Biochemist: Which surface of the target, a DUF1493 family protein from Serratia, does this nanobody cover?

The target sequence is MDDIDNAVFKLIQEHSPYGDKRPITKETDFRSDLRMIWEDVNDMMGEYFEKFHIEPGEYELVTYFPKQQPLRPILHLFGVAKAEPPPKLTAGMLVESAKAGRWLY

The starting nanobody is QVQLQESGGGLVQSGGSLRLSCAASRNTYIIKSWGWYRQAPGNQRELVASISSDGTKLYVDSVKGRFTISRDIAENTVYLQMNSLNPEDTAVYYCKGSGRLGGKLEFYWGKGTQVTVSS

Co-folded model of the target and the binder:
Amino acid sequence: MDDIDNAVFKLIQEHSPYGDKRPITKETDFRSDLRMIWEDVNDMMGEYFEKFHIEPGEYELVTYFPKQQPLRPILHLFGVAKAEPPPKLTAGMLVESAKAGRWLY
Amino acid sequence: QVQLQESGGGLVQSGGSLRLSCAASRNTYIIKSWGWYRQAPGNQRELVASISSDGTKLYVDSVKGRFTISRDIAENTVYLQMNSLNPEDTAVYYCKGSGRLGGKLEFYWGKGTQVTVSS
């Protein structure tokens, strides 16, 4: 049992709207699996960096939870932009960054 | 500018013990939590143990039960007691301190101390 894995998963479950009803794995995606919104993830990540003393580096929540883009439907009409989904933010990413002491992604 | 300084490294035989120490040069009140990291040649630096501001200790599995992190708040010093050392523990060991300055989380690193475990 890895103390760091368990400590990170405990923090995630304390912020999860499902509590203990949905177990956390390293593949757990905060948006799609836990249905967390920007404010919930922002609060959790703030506690995460502080509790595990992780250098945030170039971490920005907007990378994973972009703000609404009112022009996106217009760009699809012109066929100019191919919308890519935002990258996932997963429990495994938090575990690995905690072991490194810095944000790896 | 805060500087962290490690001491206590050296050469030891397998099964032996070492005690590492790390102290801040000044402004030690800023540092509230501490960590020990190690880096073997060709590898990335990795966490070994940490102690949070509330006293909570975390260890990686490879050292759990053999290493103990502790601190002396009055001397603003952190220690790593390393028992039952084996050659896989050979690395440069780094101290890391962290705390808030003006609301911003700040991080400080030591210069490292070599630990070599012979078979």
């Amino acid at each position: 049992m890895d103390d760091i894995d368990n400590a990170v998963f405990k923090l995630i479950q304390e912020h999860s709207p499902y509590g203990d009803k949905r177990p956390i794995t390293k593949e757990t995606d905060f948006r799609s699996d836990l249905r967390m919104i920007w404010e919930d993830v922002n609060d959790m990540m703030g506690e995460y960096f502080e509790k595990f003393h992780i250098e945030p580096g170039e971490y920005e929540l907007v990378t994973y939870f972009p703000k609404q883009q009112p022009l996106r439907p217009i760009l699809h009409l012109f066929g100019v932009a191919k919308a890519e989904p935002p990258p996932k933010l997963t429990a495994g990413m938090l575990v690995e960054s905690a072991k490194a002491g810095r944000w790896l992604y | 500018q805060v500087q962290l300084q490690e001491s206590g490294g050296g050469l030891v035989q397998s099964g032996g013990s070492l005690r590492l120490s790390c102290a801040a040069s000044r402004n030690t009140y800023i540092i509230k939590s501490w960590g020990w990291y190690r880096q073997a040649p060709g590898n990335q630096r990795e966490l070994v143990a940490s102690i949070s501001s509330d006293g909570t200790k975390l260890y990686v599995d490879s050292v759990k039960g053999r290493f103990t992190i502790s601190r002396d708040i009055a001397e603003n010093t952190v220690y790593l007691q390393m028992n039952s050392l084996n050659p896989e523990d050979t690395a440069v060991y780094y101290c890391k301190g962290s705390g808030r300055l003006g609301g911003k989380l700040e991080f400080y690193w030591g210069k490292g101390t070599q630990v070599t475990v012979s078979s």

Structural biologist: It covers a helix and the following loop, around target E50 to P56, with neighbouring patches near target D3 and K99. Both its CDRs and its framework take part. Numbering runs sequentially along each chain, without an antibody scheme. All structures here are computed, and every effect on binding comes from a calculated interface score rather than a measurement.

Biochemist: Call the best design so far the template. What does Y59H/S98L do to the starting one?

Structural biologist: Predicted affinity decreases. Binder S98, in CDR3, hydrogen-bonds to target H53, while Y59 in CDR2 only grazes target D3 and I4. A leucine side chain cannot make that bond, which may matter, but the candidate has no reliable pose and the mutations are not separated.

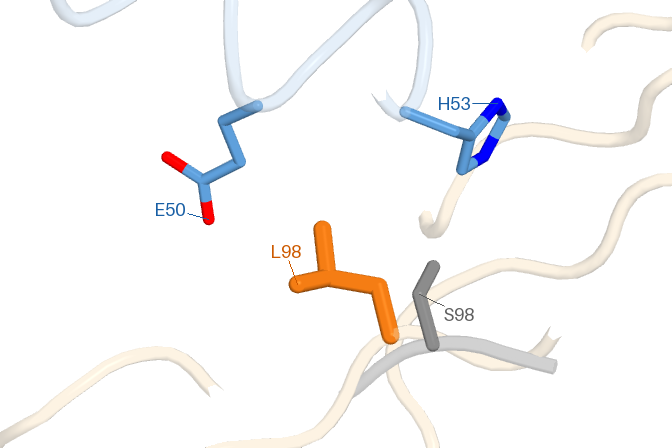
S98L beside target E50 and H53, with the old side chain gray, the new one orange and target residues blue. Dashes in these pictures mark polar contacts in a single prediction; only those that persist from model to model count as bonds in the text.

Biochemist: What about L58S/F107Y?

Structural biologist: It is far inferior by the score. In the template, CDR2's L58 rests against target A7 and F52, and CDR3's F107 lies along the target loop from H53 to P56. Serine removes nonpolar surface and tyrosine adds a hydroxyl that needs accommodating. Either could explain why no dependable pose emerges.

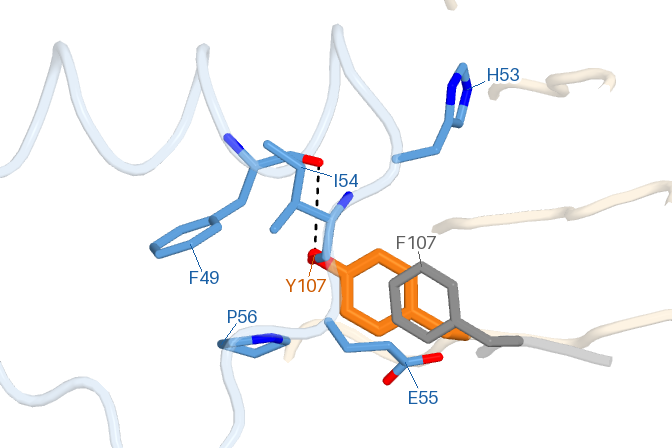
F107Y with target F49 and H53 to P56.

Biochemist: And R100K/F107Y?

Structural biologist: Predicted affinity decreases sharply. Binder R100, in CDR3, forms a salt bridge with target E50. Lysine keeps the charge, though with less reach, so suspicion falls on the recurring tyrosine. With the binder's placement uncertain, that remains an inference.

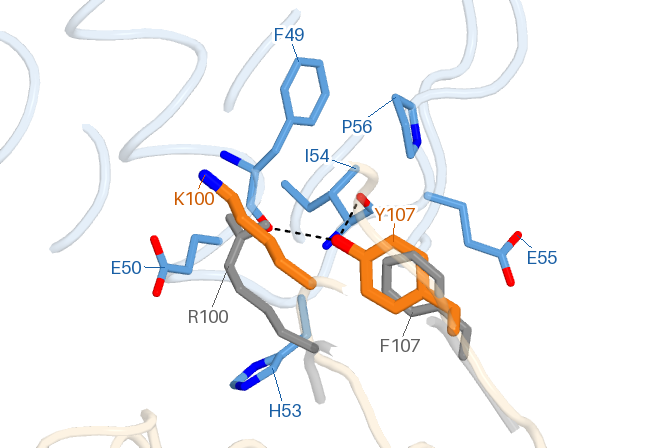
R100K and F107Y near target E50, H53 and E55.

Biochemist: How does T56E/Y59D fare?

Structural biologist: It is predicted to be beneficial and becomes the template. In CDR2, T56 has no consistent partner, whereas the longer, negative E56 forms a salt bridge with target K51. Binder D59 sits near target D3, a like charge, so the bridge plausibly outweighs some repulsion. Binder W34 also gains a backbone hydrogen bond to target H53.

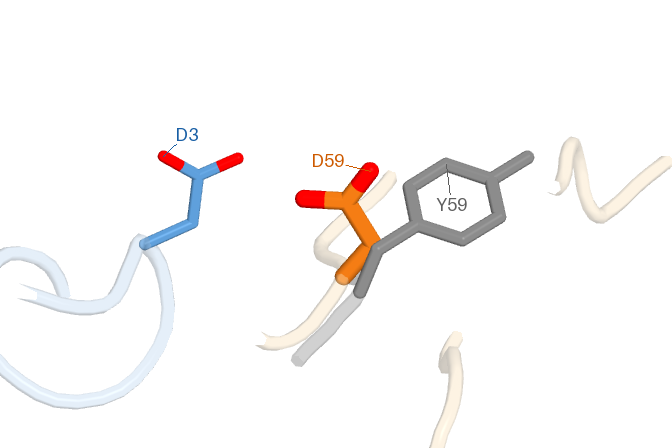
Y59D next to target D3.

Biochemist: From there, what does D59S/F107Y give?

Structural biologist: A large decrease in predicted affinity. Serine should relieve the repulsion from target D3, yet the complex cannot be modelled confidently. Binder Y107 again accompanies a loss, suggesting that its hydroxyl suits the target's H53 loop poorly, although it is not tested alone.

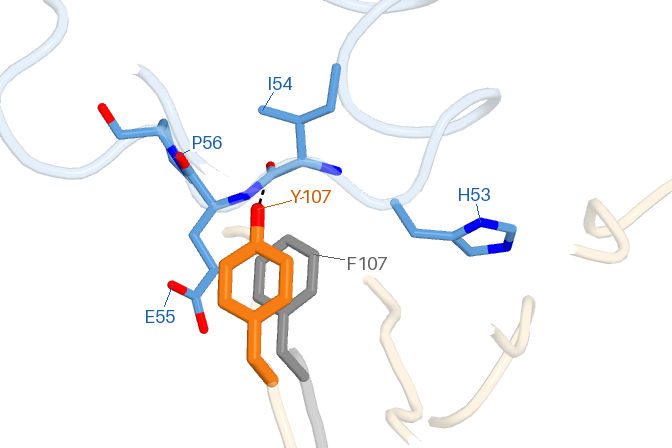
F107Y against target H53, I54, E55 and P56.

Biochemist: What about F107L?

Structural biologist: Predicted affinity increases, and the mutation is carried forward. Leucine keeps the packing against target H53 and E55 but gives up I54 and P56. Elsewhere, binder K32 and S33 now meet target E50 and K51 respectively, and framework Q44 hydrogen-bonds to target R102. A smaller nonpolar side chain may let the surrounding interface settle closer.

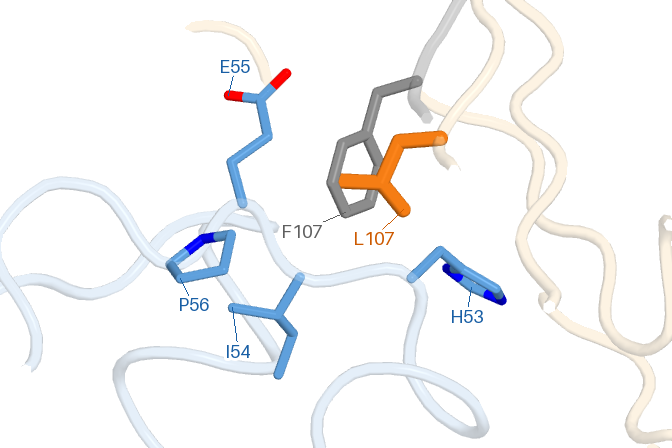
F107L alongside target H53 to P56.

Biochemist: How does D59E/G99L/R100N compare?

Structural biologist: It is predicted to be strongly deleterious, with no trustworthy pose. Template R100 lies against target G46 and hydrogen-bonds to its backbone, which asparagine may be too short to reach. Binder G99 only brushes target E50, but leucine there adds bulk and restricts CDR3's backbone. Binder E59, meanwhile, retains the charge that opposes target D3.

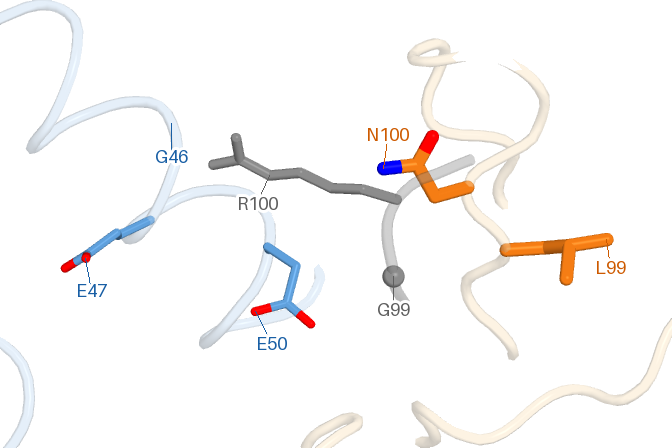
G99L and R100N with target G46, E47 and E50.

Biochemist: And L58I/G99L?

Structural biologist: That candidate is far inferior by the score. Binder L58 contacts target I4 in this template, and isoleucine branches closer to the backbone, which could spoil the fit. Losing the CDR3 glycine near target E50 is equally plausible, and the model is too uncertain to decide.

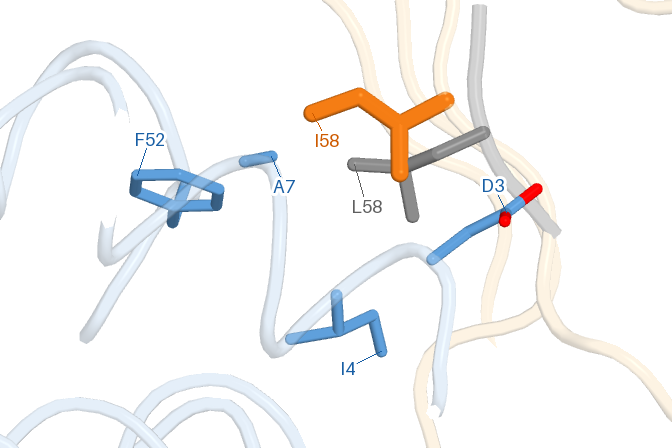
L58I among target D3, I4, A7 and F52.

Biochemist: What happens with S52D/L105R?

Structural biologist: Predicted affinity decreases greatly. CDR2's S52 sits against target K51, and CDR3's L105 nestles among target F49, E50 and P56. Both new charges look complementary to a neighbour, yet no convincing pose results. Burying charged groups in place of snug, neutral ones may cost more than pairing returns.

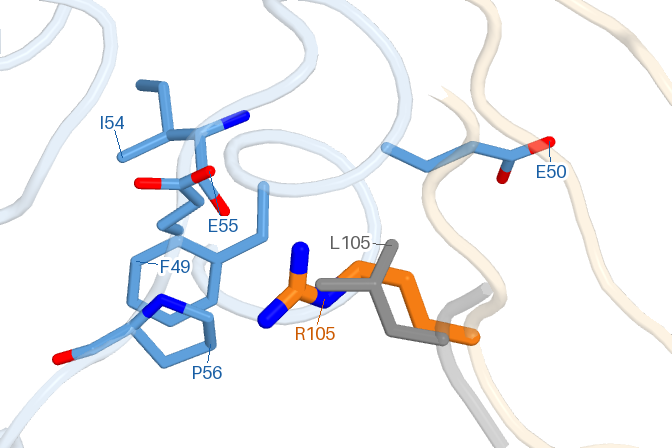
L105R laid onto the template's pose, near target F49, E50 and P56.

Biochemist: What does T28N/S52F/D59Y do?

Structural biologist: It is superior by the score and becomes the template. Binder F52 keeps the contact with target K51 and reaches the target's own F52. Restoring binder Y59 removes the like charge beside target D3, while position 28 in CDR1 has no stable contact either way. Binder E56 loses its bridge to target K51. Added packing and reduced repulsion could both contribute.

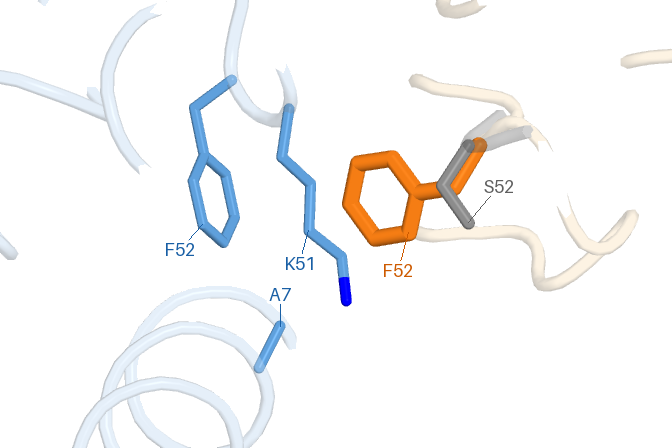
Binder S52F with target A7, K51 and F52.

Biochemist: What about N28T/L58P?

Structural biologist: The pair is predicted to be highly deleterious, and its pose is unresolved. Binder N28 has no lasting contact, whereas L58 leans on target D3 and I4, making proline the likelier cause.

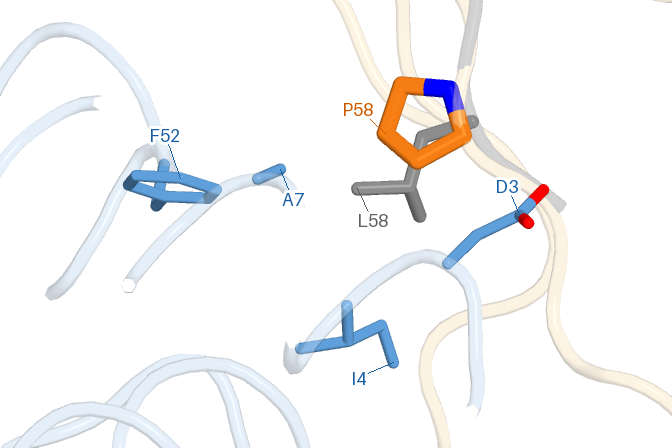
L58P overlaid on the template's pose, with target D3, I4, A7 and F52.

Biochemist: And L58P alone?

Structural biologist: Predicted affinity again decreases steeply, so proline is enough to do the damage in this template. It shortens the side chain facing target D3 and I4, removes a backbone hydrogen-bond donor and stiffens CDR2. Without a reliable pose, it is unclear which matters.

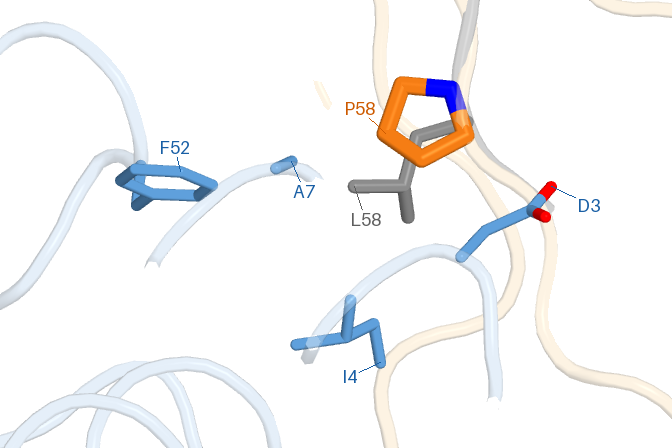
L58P placed on the template's pose beside target D3, I4, A7 and F52.

Biochemist: How does E56M fare?

Structural biologist: It is inferior by the score. In this template, binder E56 forms a salt bridge with target K10, whereas methionine merely skims target A7. With target K10 and K51 both within reach, an acid appears to suit this position better than a neutral chain.

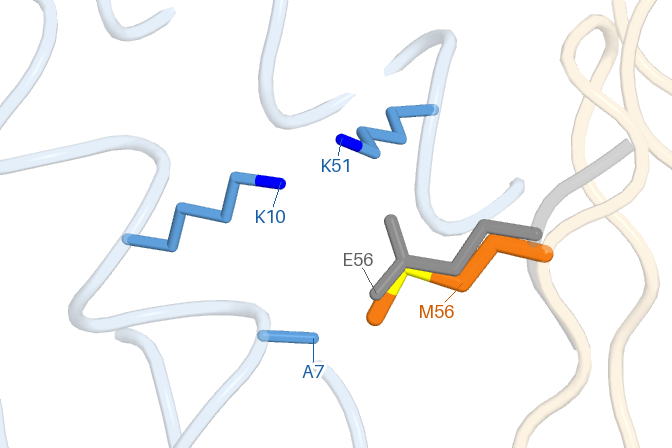
E56M near target A7, K10 and K51.

Biochemist: What comes of G99L/L107F?

Structural biologist: Predicted affinity decreases markedly. Binder F107 regains target I54, but L99 finds no steady partner. Despite some gains elsewhere, CDR1 loses the hydrogen bonds from S33 to target K51 and from W34 to target H53. Extra bulk in CDR3 may displace CDR1, though neither mutation can be blamed alone.

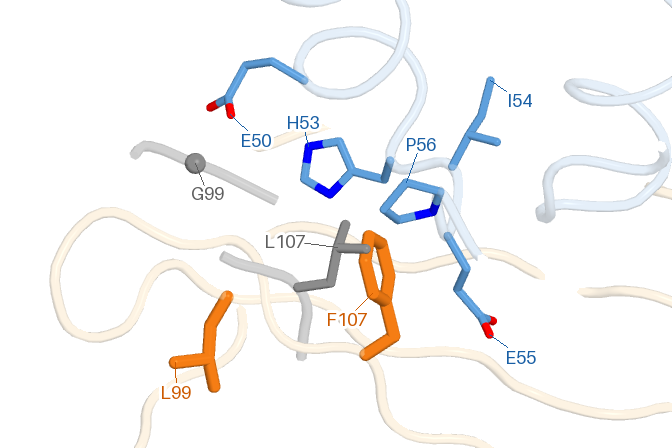
G99L and L107F with target E50 and H53 to P56.

Biochemist: And F52S/L58P?

Structural biologist: Predicted affinity increases, making this the template. Binder P58 fits against target D3, I4 and A7, while S52 keeps target K51 and releases target F52. Binder D54 gains a salt bridge to target K51, and E56 loses its bridge to target K10. Only F52S distinguishes this candidate from L58P alone, so tolerance of proline depends on binder position 52. Perhaps a stiffened CDR2 cannot also accommodate the large ring.

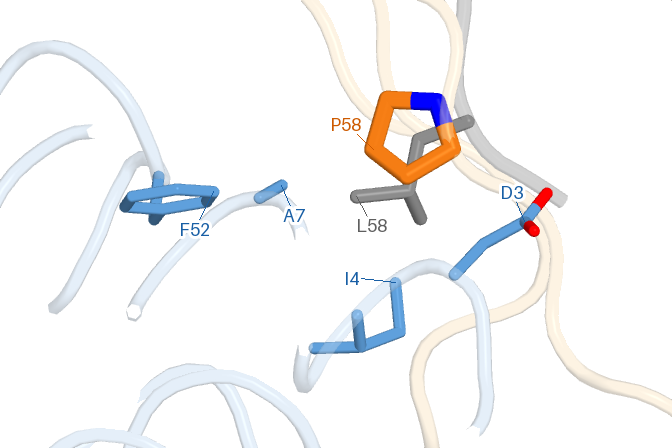
L58P facing target D3, I4, A7 and F52.

Biochemist: What is the effect of S50N/K96F?

Structural biologist: It is predicted to be severely deleterious. Binder K96, in CDR3, pairs with target E55 and hydrogen-bonds to the backbones of target H53 and G101. Phenylalanine keeps only packing against H53. In CDR2, N50 trades serine's bond to target H53 for one to the backbone of target K51. New framework contacts, including a bridge from R45 to target E55, apparently cannot replace the lost polar network.

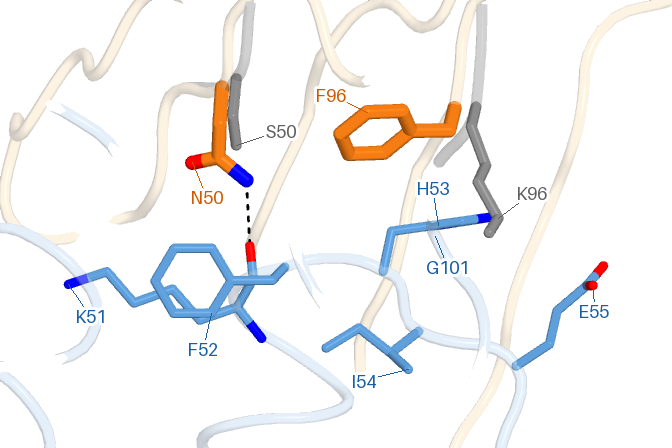
S50N and K96F around target K51, H53, E55 and G101.

Biochemist: How about D54P/P58I/R100I?

Structural biologist: It is much inferior by the score, with no settled pose. The mutations remove two salt bridges, binder D54 to target K51 and binder R100 to target E50, and replace the proline lying against target D3, I4 and A7. Any of these could contribute.

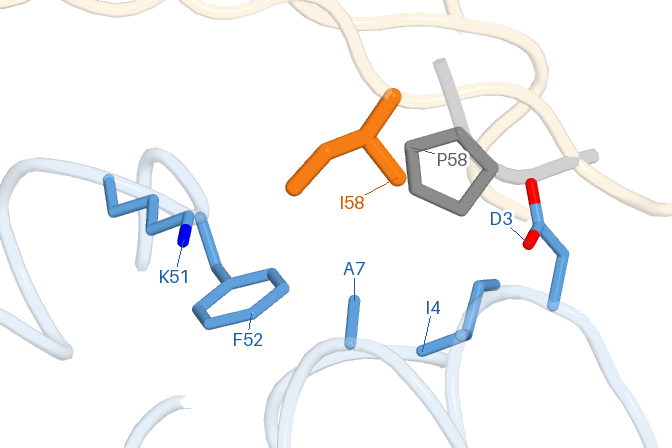
P58I with target D3, I4, A7, K51 and F52.

Biochemist: What does G99L/L107D give?

Structural biologist: A steep decrease in predicted affinity. Binder L107 lies against target H53 and E55, so aspartate would sacrifice nonpolar contact and bring two acids together. The flexible binder glycine near target E50 also goes. The pose is uncertain, leaving both explanations open.

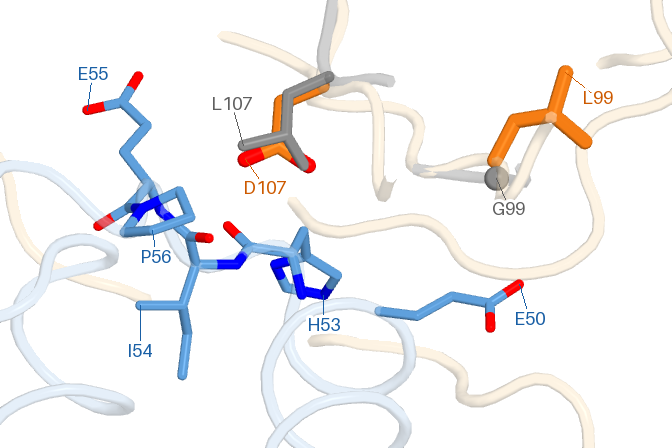
G99L and L107D laid onto the template's pose, by target E50, H53 and E55.

Biochemist: And Y59W/S98V/L107D?

Structural biologist: This is predicted to be strongly deleterious, and the binder cannot be placed reliably. Binder S98 touches target E50 and H53 and hydrogen-bonds to E50's backbone, but valine has no hydroxyl. Binder D107 again risks repelling target E55. Binder Y59 bonds to target D3 through its backbone, which tryptophan could in principle preserve.

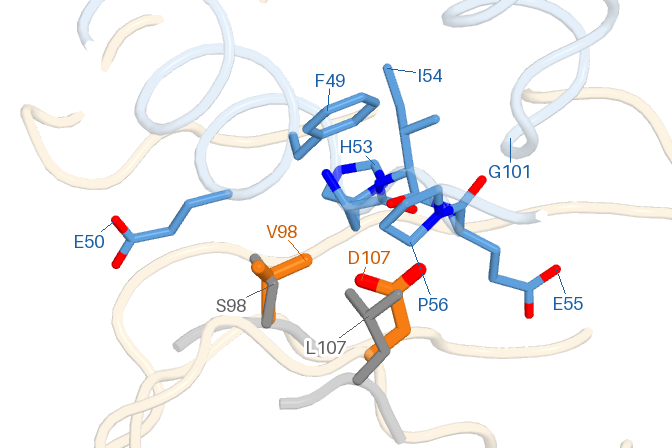
S98V and L107D overlaid on the template's pose, near target E50, H53 and E55.

Biochemist: Which design is best overall?

Structural biologist: The template reached with F52S/L58P, which is far superior to the start by the score and has a confidently predicted interface. Its net mutations are T28N/T56E/L58P/F107L, since binder positions 52 and 59 return to their starting residues.

Its sequence is QVQLQESGGGLVQSGGSLRLSCAASRNNYIIKSWGWYRQAPGNQRELVASISSDGEKPYVDSVKGRFTISRDIAENTVYLQMNSLNPEDTAVYYCKGSGRLGGKLELYWGKGTQVTVSS

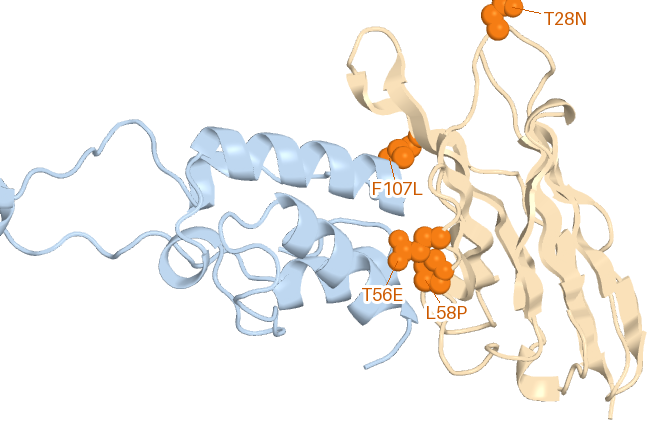
The final complex, with the target pale blue, the binder pale orange and side chains that differ from the start as orange spheres.

Biochemist: So what does this target want from a binder?

Structural biologist: The predictions favor a hydrogen-bond network around target H53, supplied by binder Y37, S50, K96 and the CDR1 backbone. Complementary charges surround it: binder K96 for target E55, R100 for target E50, K64 for target D3, and D54 and E56 for target K51. They also favor nonpolar packing from binder L47, L105 and L107, with leucine preferred to phenylalanine at 107. Proline fits at binder 58 when 52 is serine, but should be avoided alongside phenylalanine there.

More tentatively, because these mutations come in combinations, the predictions favor keeping binder S98 and G99 small, and avoiding tyrosine or aspartate at 107, arginine at 105, and nonpolar replacements for the charges at 54, 96 and 100.